Engineer: The target is a phage tail protein from Cellvibrionales: MAFATTVKLGAGTRLYFENPAEPGVYKHLANALRIGQLGTQGEFVETTPISAEVREYIGGLKTPPTKQITFNHVPGNGNYQEFLGLVDNDETLNMRADYKSGDRGDFVLVTSGRIMEDPEGNTQLQQIVFGQQSGDVSWSEV
The starting minibinder is: SMSVADKLNAARELLKNQKHLTKENIDKAQARLKKVPGQTAAEQIETIKEVKKLIQDNTRGAAKPEDLIEIMELLSAANRQVKRRAAQ

Folding the sequences together gives this model.
Amino acid sequence: MAFATTVKLGAGTRLYFENPAEPGVYKHLANALRIGQLGTQGEFVETTPISAEVREYIGGLKTPPTKQITFNHVPGNGNYQEFLGLVDNDETLNMRADYKSGDRGDFVLVTSGRIMEDPEGNTQLQQIVFGQQSGDVSWSEV
Amino acid sequence: SMSVADKLNAARELLKNQKHLTKENIDKAQARLKKVPGQTAAEQIETIKEVKKLIQDNTRGAAKPEDLIEIMELLSAANRQVKRRAAQ
């Protein structure tokens, strides 16, 4: 696994999504601030009914660990608005993270909605998108 | 495996104890979810989206969001299940 910790998105680190309506076209989410930990193994959510039954059988129903993606909320950003529309439709999305190291992680996100973080004092207005990683991260070089 | 009805019933149970929603909003969400079994697939998809939006709009910056996340996950999973069944 090339990445085992939460990665702050700054200069040289980029997050993208593919709109299912435009296969092969990855659109940059310039306002992404943080992505959750990317692992080498993710649990298949929608394509693995046997997996859901096994979780219920062994120790009670569990959801896979929730991945949270945090954005600086920029309502006028076109790619961001398109992404939020897909999230609001409960789409399963191909996501891509390009890291400063030159590593690329492709992963599938089963989206589960979003909430706006409450602004207090000096805090930034932030949008948190929830989902589960489905399947493994596909690592490559940029 | 949970049916659409099972997922919605679980979400309704979790909603009863939500600290981050007013009673009015809980009652509104409950009333909308109760209508889903009698709806067409298209109506079900829209109703579930409406309930998710109600929660989103009324829980901004919620402390301890884990219970909200589970509700949202159940609703999203139910919605995807309705969509899959409608496409068969």

Analyst: All structures and binding effects here come from computational prediction, with no laboratory measurement behind them.

Engineer: The first mutant is Met72Phe, in the binder's fourth helix, where methionine grazes the target's Ser112, Gly113 and Arg114. What happens?

Analyst: It is predicted to bind more tightly and becomes the parent sequence. The ring rests against target Ile115 and Phe130, probably covering a hydrophobic patch that methionine leaves unused.

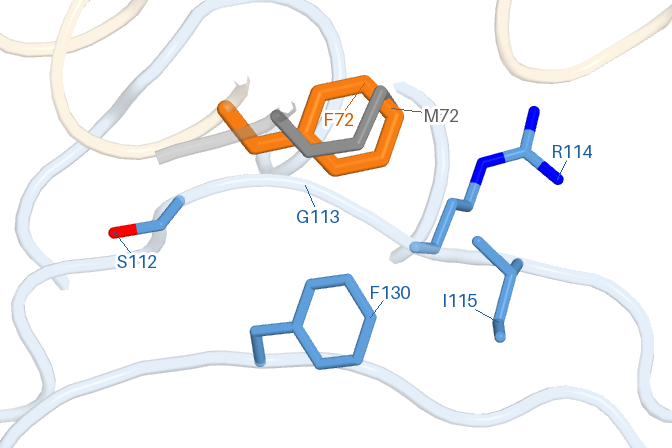
Met72Phe near target Ile115 and Phe130, with the old side chain gray, the new one orange and target residues blue. Here and below, any dashes link polar atoms that lie close in one sampled model; the text goes by what most predictions agree on, which may be fewer bonds.

Engineer: What about Ala10Ser/Lys52Gln/Glu70Gln/Glu73Leu? Lys52 forms a salt bridge with target Asp90, and Glu73 hydrogen-bonds to target Thr66.

Analyst: This comes out far behind in the prediction. Gln70 gains a bond to the target's Leu61 backbone, but Gln52 barely reaches Asp90 and Leu73 merely leans on Thr66. Losing those polar links may be the cost.

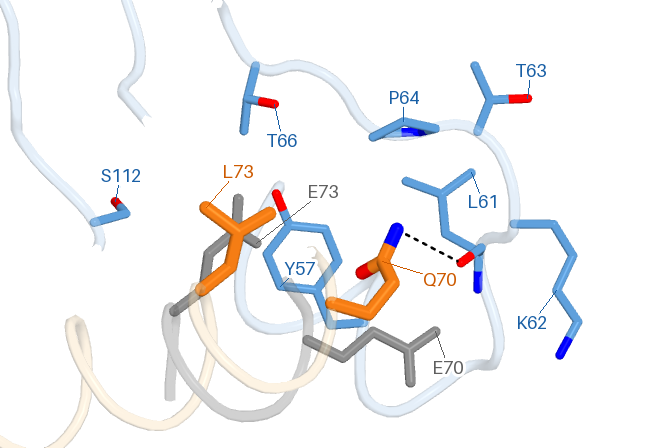
Glu73Leu and Glu70Gln near target Leu61 and Thr66.

Engineer: And Leu68Met/Glu70Leu/Ser76Asp/Arg84Gln? Leu68 touches target Ile115, while Ser76 hydrogen-bonds to target Asp90 and Ser112.

Analyst: Predicted binding is much weaker, with no reliable placement of the binder. Asp76 would put a negative charge beside Asp90, so repulsion is one possible cause.

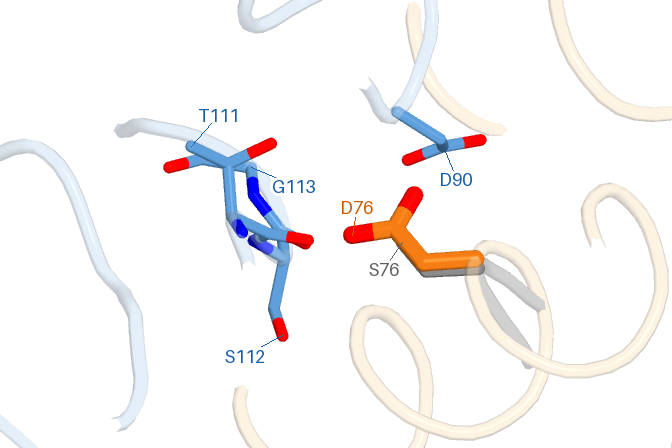
Ser76Asp overlaid on the parent's pose, near target Asp90 and Ser112.

Engineer: Lys83 hydrogen-bonds to the backbone of target Asn89. What does Lys83Glu do?

Analyst: It is expected to hurt. Glutamate hardly touches Asn89. It cannot donate that hydrogen bond, and its charge probably suits this acidic loop poorly.

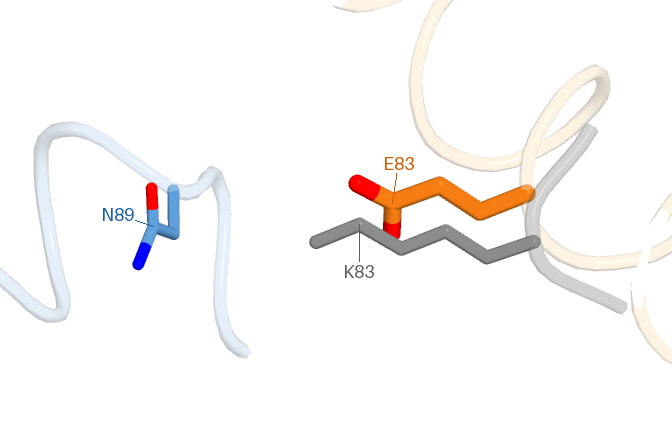
Lys83Glu beside target Asn89.

Engineer: How does Phe72Arg fare, replacing the ring against target Ile115 and Phe130?

Analyst: It falls far behind in the prediction, and its position on the target is uncertain. The hydrophobic patch likely accommodates a charge badly.

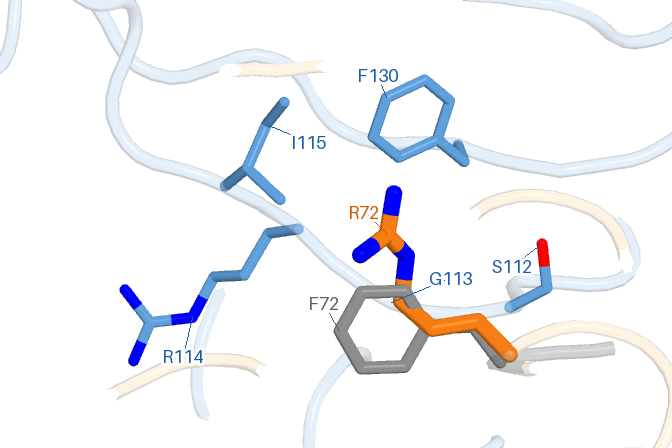
Phe72Arg near target Ile115 and Phe130.

Engineer: Next is Gly61Asn/Glu70Asp/Arg84Met. Gly61, in a loop, brushes target Asp118, Glu70 brushes target Ile58, and Arg84 has no steady partner.

Analyst: Predicted binding is about unchanged, so the parent sequence stays. Asp70 forms a salt bridge with target Arg55, without evident net benefit, and the other replacements add no contact.

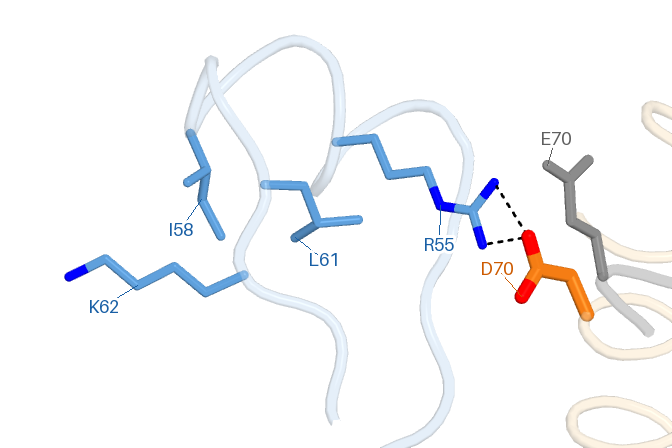
Glu70Asp near target Arg55 and Ile58.

Engineer: What of Ala63Thr/Ala77Leu/Arg84Ala? Of these, only Ala63 reaches the target, lightly, at Ile115.

Analyst: The prediction is essentially level, and nothing is kept. The binder shifts and Thr63 meets target Asp118, while binder Pro65 and Ser76 lose some packing. Gains and losses may cancel.

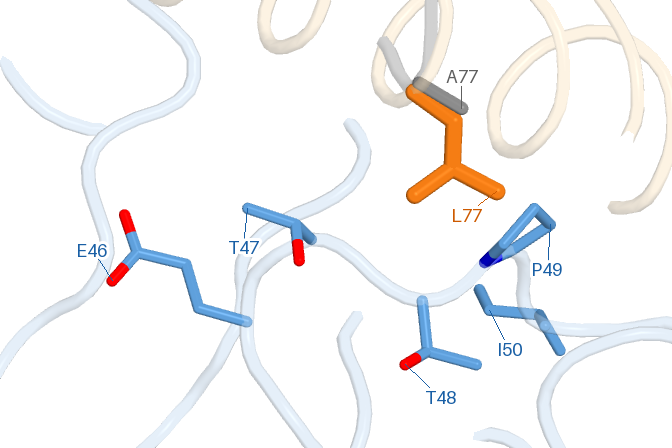
Ala77Leu near target Glu46 and Pro49.

Engineer: Consider Gly61Asn/Leu68Phe/Leu74Val/Ala77Ser. Leu68 lies against target Ile115, and Leu74 against target Ile58.

Analyst: This comes out ahead in the prediction, and all four replacements carry forward. Phe68 keeps the Ile115 contact, while Val74 and Ser77 have no steady partner. The larger ring may cover the hydrophobic patch better, but the contacts give no clear explanation.

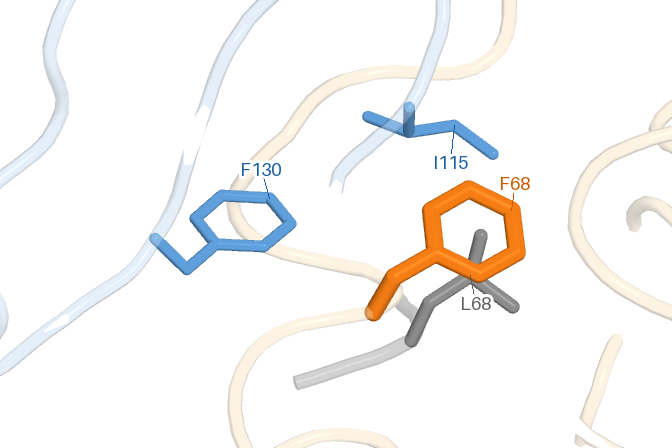
Leu68Phe beside target Ile115 and Phe130.

Engineer: Now Glu70Lys/Glu73Phe/Lys83Arg. Glu70 has no steady contact here, Glu73 bonds to target Thr66, and Lys83 to target Asn89.

Analyst: Tighter binding is predicted, making this the parent sequence. Lys70 bonds to the target's Leu61 backbone, and Phe73 settles among target Val54, Thr63, Pro64 and Gln132. Arg83 keeps Asn89 and adds a salt bridge with target Glu91. Both added burial and better charge matching could contribute.

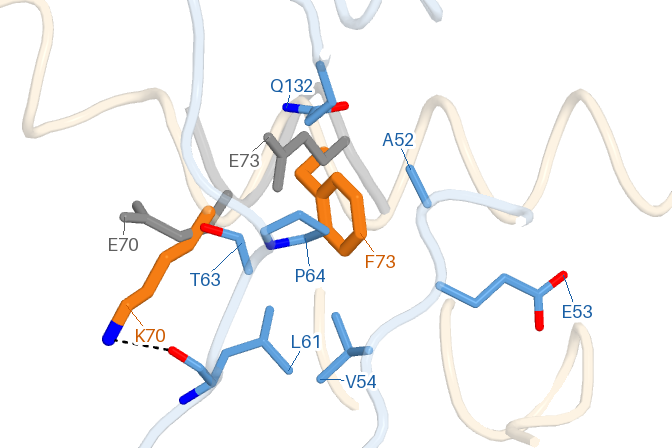
Glu73Phe and Glu70Lys near target Val54, Leu61, Pro64 and Gln132.

Engineer: What about Met2Arg/Asn9Gln/Pro65Lys/Arg83Asn? Met2 touches target Val54, Pro65 sits on target Ile115, Ile128 and Phe130, and Arg83 holds target Asn89 and Glu91.

Analyst: That is predicted to bind more weakly. Arg2 and Asn83 lose their partners, and Lys65 only skims the patch. Proline probably fits that surface better, and asparagine seems too short for the acidic loop.

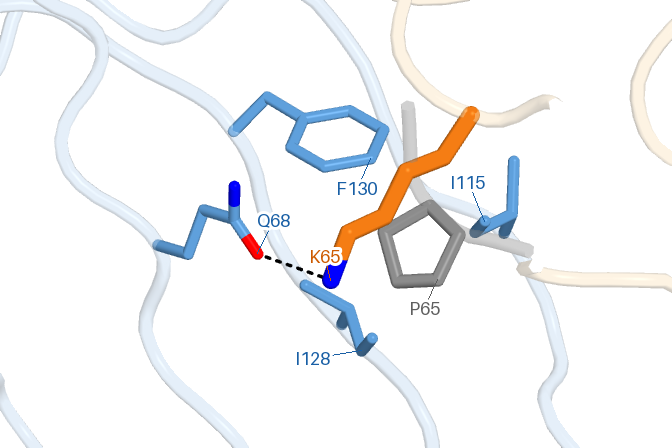
Pro65Lys near target Ile115, Ile128 and Phe130.

Engineer: And Asn61Gly/Phe68Leu/Phe73Pro? Phe68 contacts target Ile115 and Phe130, and Phe73 lies by target Pro64 and Gln132.

Analyst: These are expected to hurt badly, and no dependable binding arrangement emerges. Both rings disappear, and proline in mid-helix may distort the binding face.

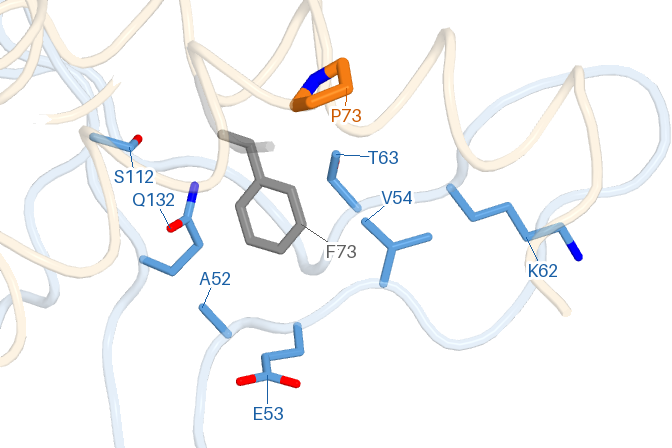
Phe73Pro overlaid on the parent's pose, near target Val54, Thr63 and Gln132.

Engineer: How about Arg32Met/Lys70Arg/Asn79Arg? Arg32, in the second helix, has no target partner, Lys70 bonds to target Leu61, and Asn79 to target Asp90.

Analyst: The mutant is predicted to bind more tightly and takes over as the parent sequence. Arg70 hydrogen-bonds to target Thr63 and the Lys62 backbone. Arg79 bonds to target Asn89 and forms a salt bridge with Asp90, while Met32 stays off the target. Arginine's reach and multiple hydrogen-bond donors plausibly suit both loops.

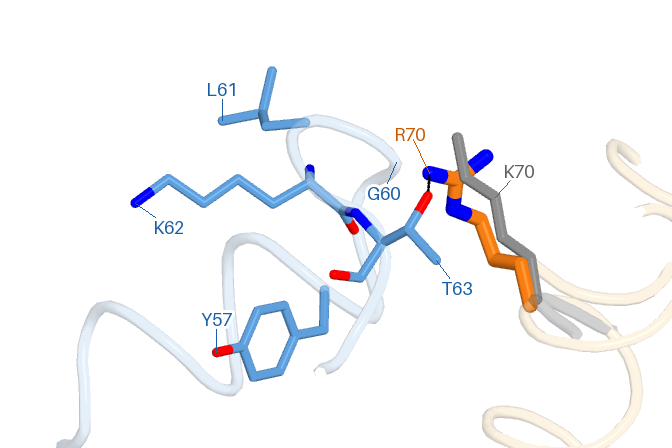
Lys70Arg near target Gly60, Lys62 and Thr63.

Engineer: Take Asn61Gly/Ile69Ala/Arg70Leu/Phe72Arg. Ile69 nestles among target Thr63, Pro64, Thr66 and Phe130, Arg70 holds the adjoining loop, and Phe72 covers target Ile115.

Analyst: Much weaker binding is predicted. The binder moves, Ala69 barely makes contact, Leu70 trades hydrogen bonds for packing, and Arg72 misses Ile115. Since Phe72Arg alone is expected to hurt greatly, it may explain much of this.

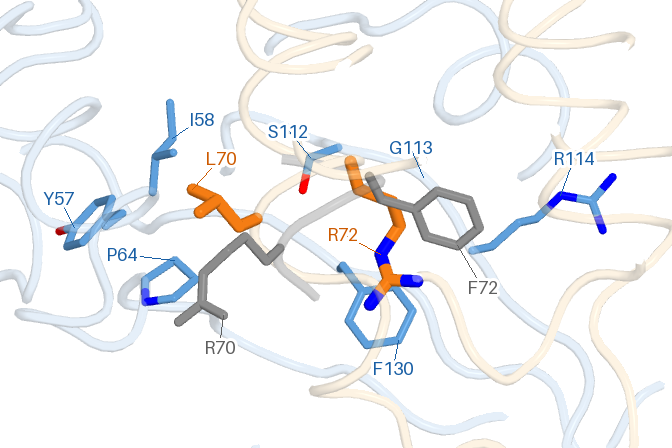
Arg70Leu and Phe72Arg near target Tyr57, Ile58, Pro64 and Phe130.

Engineer: What does Met2Leu/Glu66Phe/Phe73Arg do? Met2 now touches target Arg55 and Ile58, and Phe73 touches target Phe44, Tyr57, Ile58, Pro64 and Gln132.

Analyst: It comes out behind in the prediction. The binder shifts, Leu2 meets Tyr57, and Phe66 finds no partner. Arg73 bonds to Gln132 but leaves Phe44, Tyr57 and Ile58, suggesting that a hydrogen bond cannot replace that nonpolar packing.

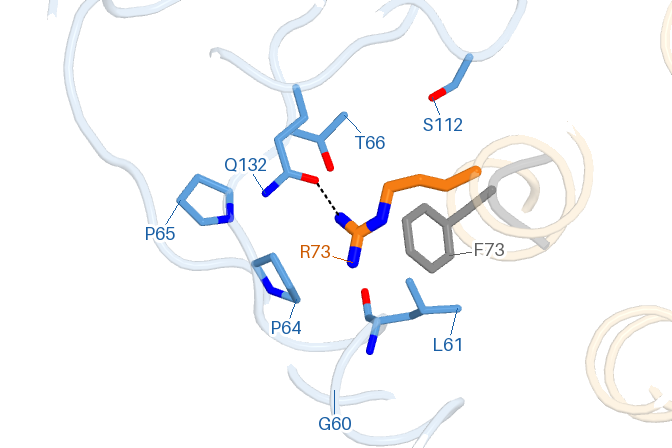
Phe73Arg near target Pro64 and Gln132.

Engineer: And Asn61Gly/Pro65Asp/Arg79Asn? Asn61 brushes target Asp118, Pro65 rests on the target's Ile115 patch, and Arg79 grips target Asn89 and Asp90.

Analyst: The combination is expected to hurt. With the binder displaced, Gly61 gains a backbone bond to target Glu117, but Asp65 loses contact and Asn79 keeps only a hydrogen bond to Asp90. The lost packing and salt bridge probably outweigh the gains.

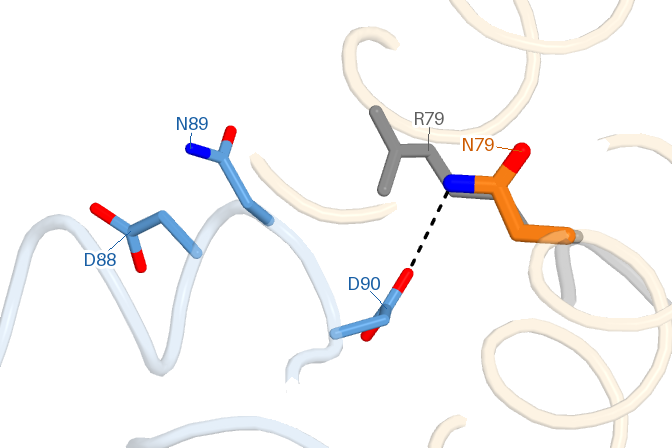
Arg79Asn near target Asn89 and Asp90.

Engineer: Next is Ala10Val/Glu66Met/Arg80Tyr. Arg80 forms a salt bridge with target Glu46 and bonds to the target's Asp90 and Thr111 backbones, while the others barely make contact.

Analyst: The prediction puts it far behind. Met66 reaches target Thr63, and Tyr80 lies against target Pro49, giving up arginine's polar network. That loss is the likeliest cause, though it is not isolated.

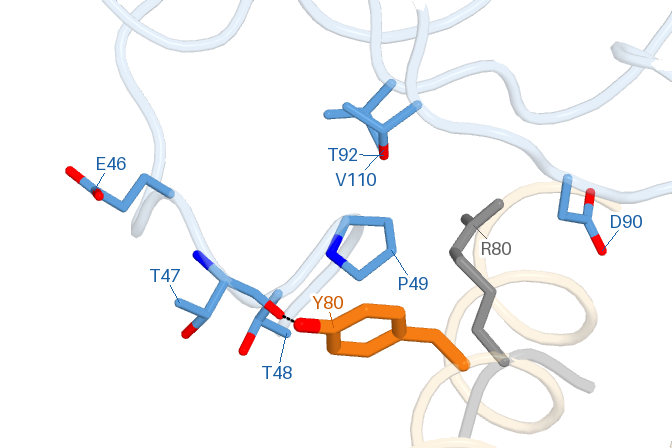
Arg80Tyr near target Glu46, Pro49 and Asp90.

Engineer: What about Lys49His/Arg70Leu/Ser76Asn? Lys49, in the third helix, touches target Asp88, Arg70 bonds to target Lys62 and Thr63, and Ser76 to target Asp90.

Analyst: It is predicted to bind far more weakly. His49 and Asn76 gain backbone bonds to target Asp88 and Ser112, but Asn76 loses the Asp90 bond and Leu70 only touches target Ile58. The loop bonds may matter, and position 76 may favor a small residue.

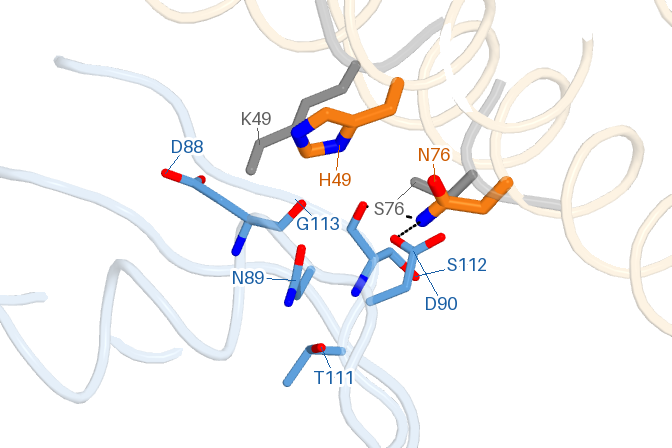
Ser76Asn and Lys49His near target Asp88, Asp90 and Ser112.

Engineer: And Arg70Glu/Phe73Pro/Ser77Ala/Arg79Asn? The arginines hold the target's Thr63 and Asp90 loops, Phe73 lies by target Tyr57, and Ser77 now bonds to target Glu46.

Analyst: Predicted binding drops sharply, and the binder shifts. Glu70 loses contact, Pro73 touches only target Ser112, and the Glu46 bond and Arg79's salt bridge vanish. Several anchors go together, and proline probably strains the helix.

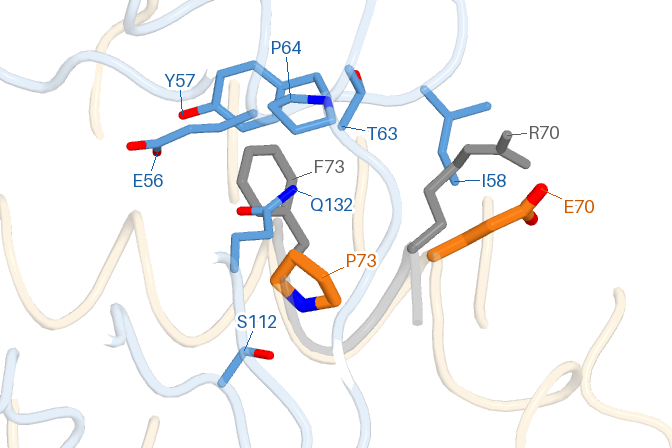
Phe73Pro and Arg70Glu near target Tyr57, Thr63 and Ser112.

Engineer: Which design is best overall?

Analyst: The parent sequence established by Arg32Met/Lys70Arg/Asn79Arg, which is predicted with a confident interface and comes out far ahead of the start: SMSVADKLNAARELLKNQKHLTKENIDKAQAMLKKVPGQTAAEQIETIKEVKKLIQDNTRNAAKPEDFIRIFFVLSSARRQVRRRAAQ

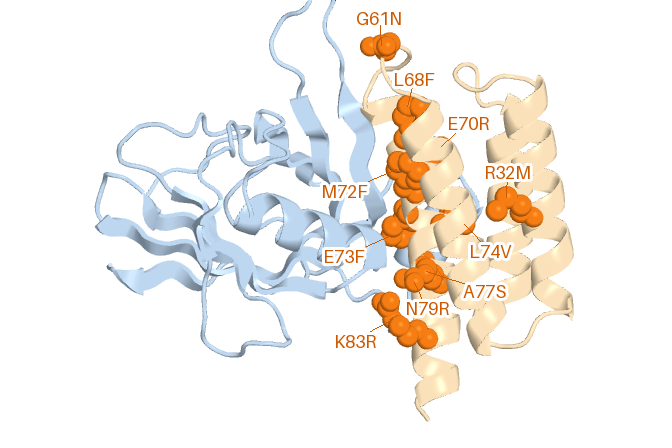
The final complex, with the target pale blue, the binder pale orange and side chains that differ from the start as orange spheres.

Engineer: So what does this target want from a binder?

Analyst: The predictions favor an interface carried by the fourth helix. Binder Pro65, Phe68, Ile69 and Phe72 supply nonpolar cover around target Ile115 and Phe130, and Phe73 adds a ring among target Phe44, Tyr57 and Pro64.

Around that core, they favor long, positive side chains: Arg70 for the target's Thr63 loop, Arg80 for target Glu46, and Arg79, Arg83 and the third helix's Lys52 for the loop bearing target Asn89 and Asp90. A small, polar Ser76 fits between these regions.

They disfavor charges at binder positions 65 and 72, acids facing the Asp90 loop, proline at 73, and removing the anchoring arginines. The evidence is firmest at 72 and 83, where single replacements isolate the effect, while the rest is inferred from combinations.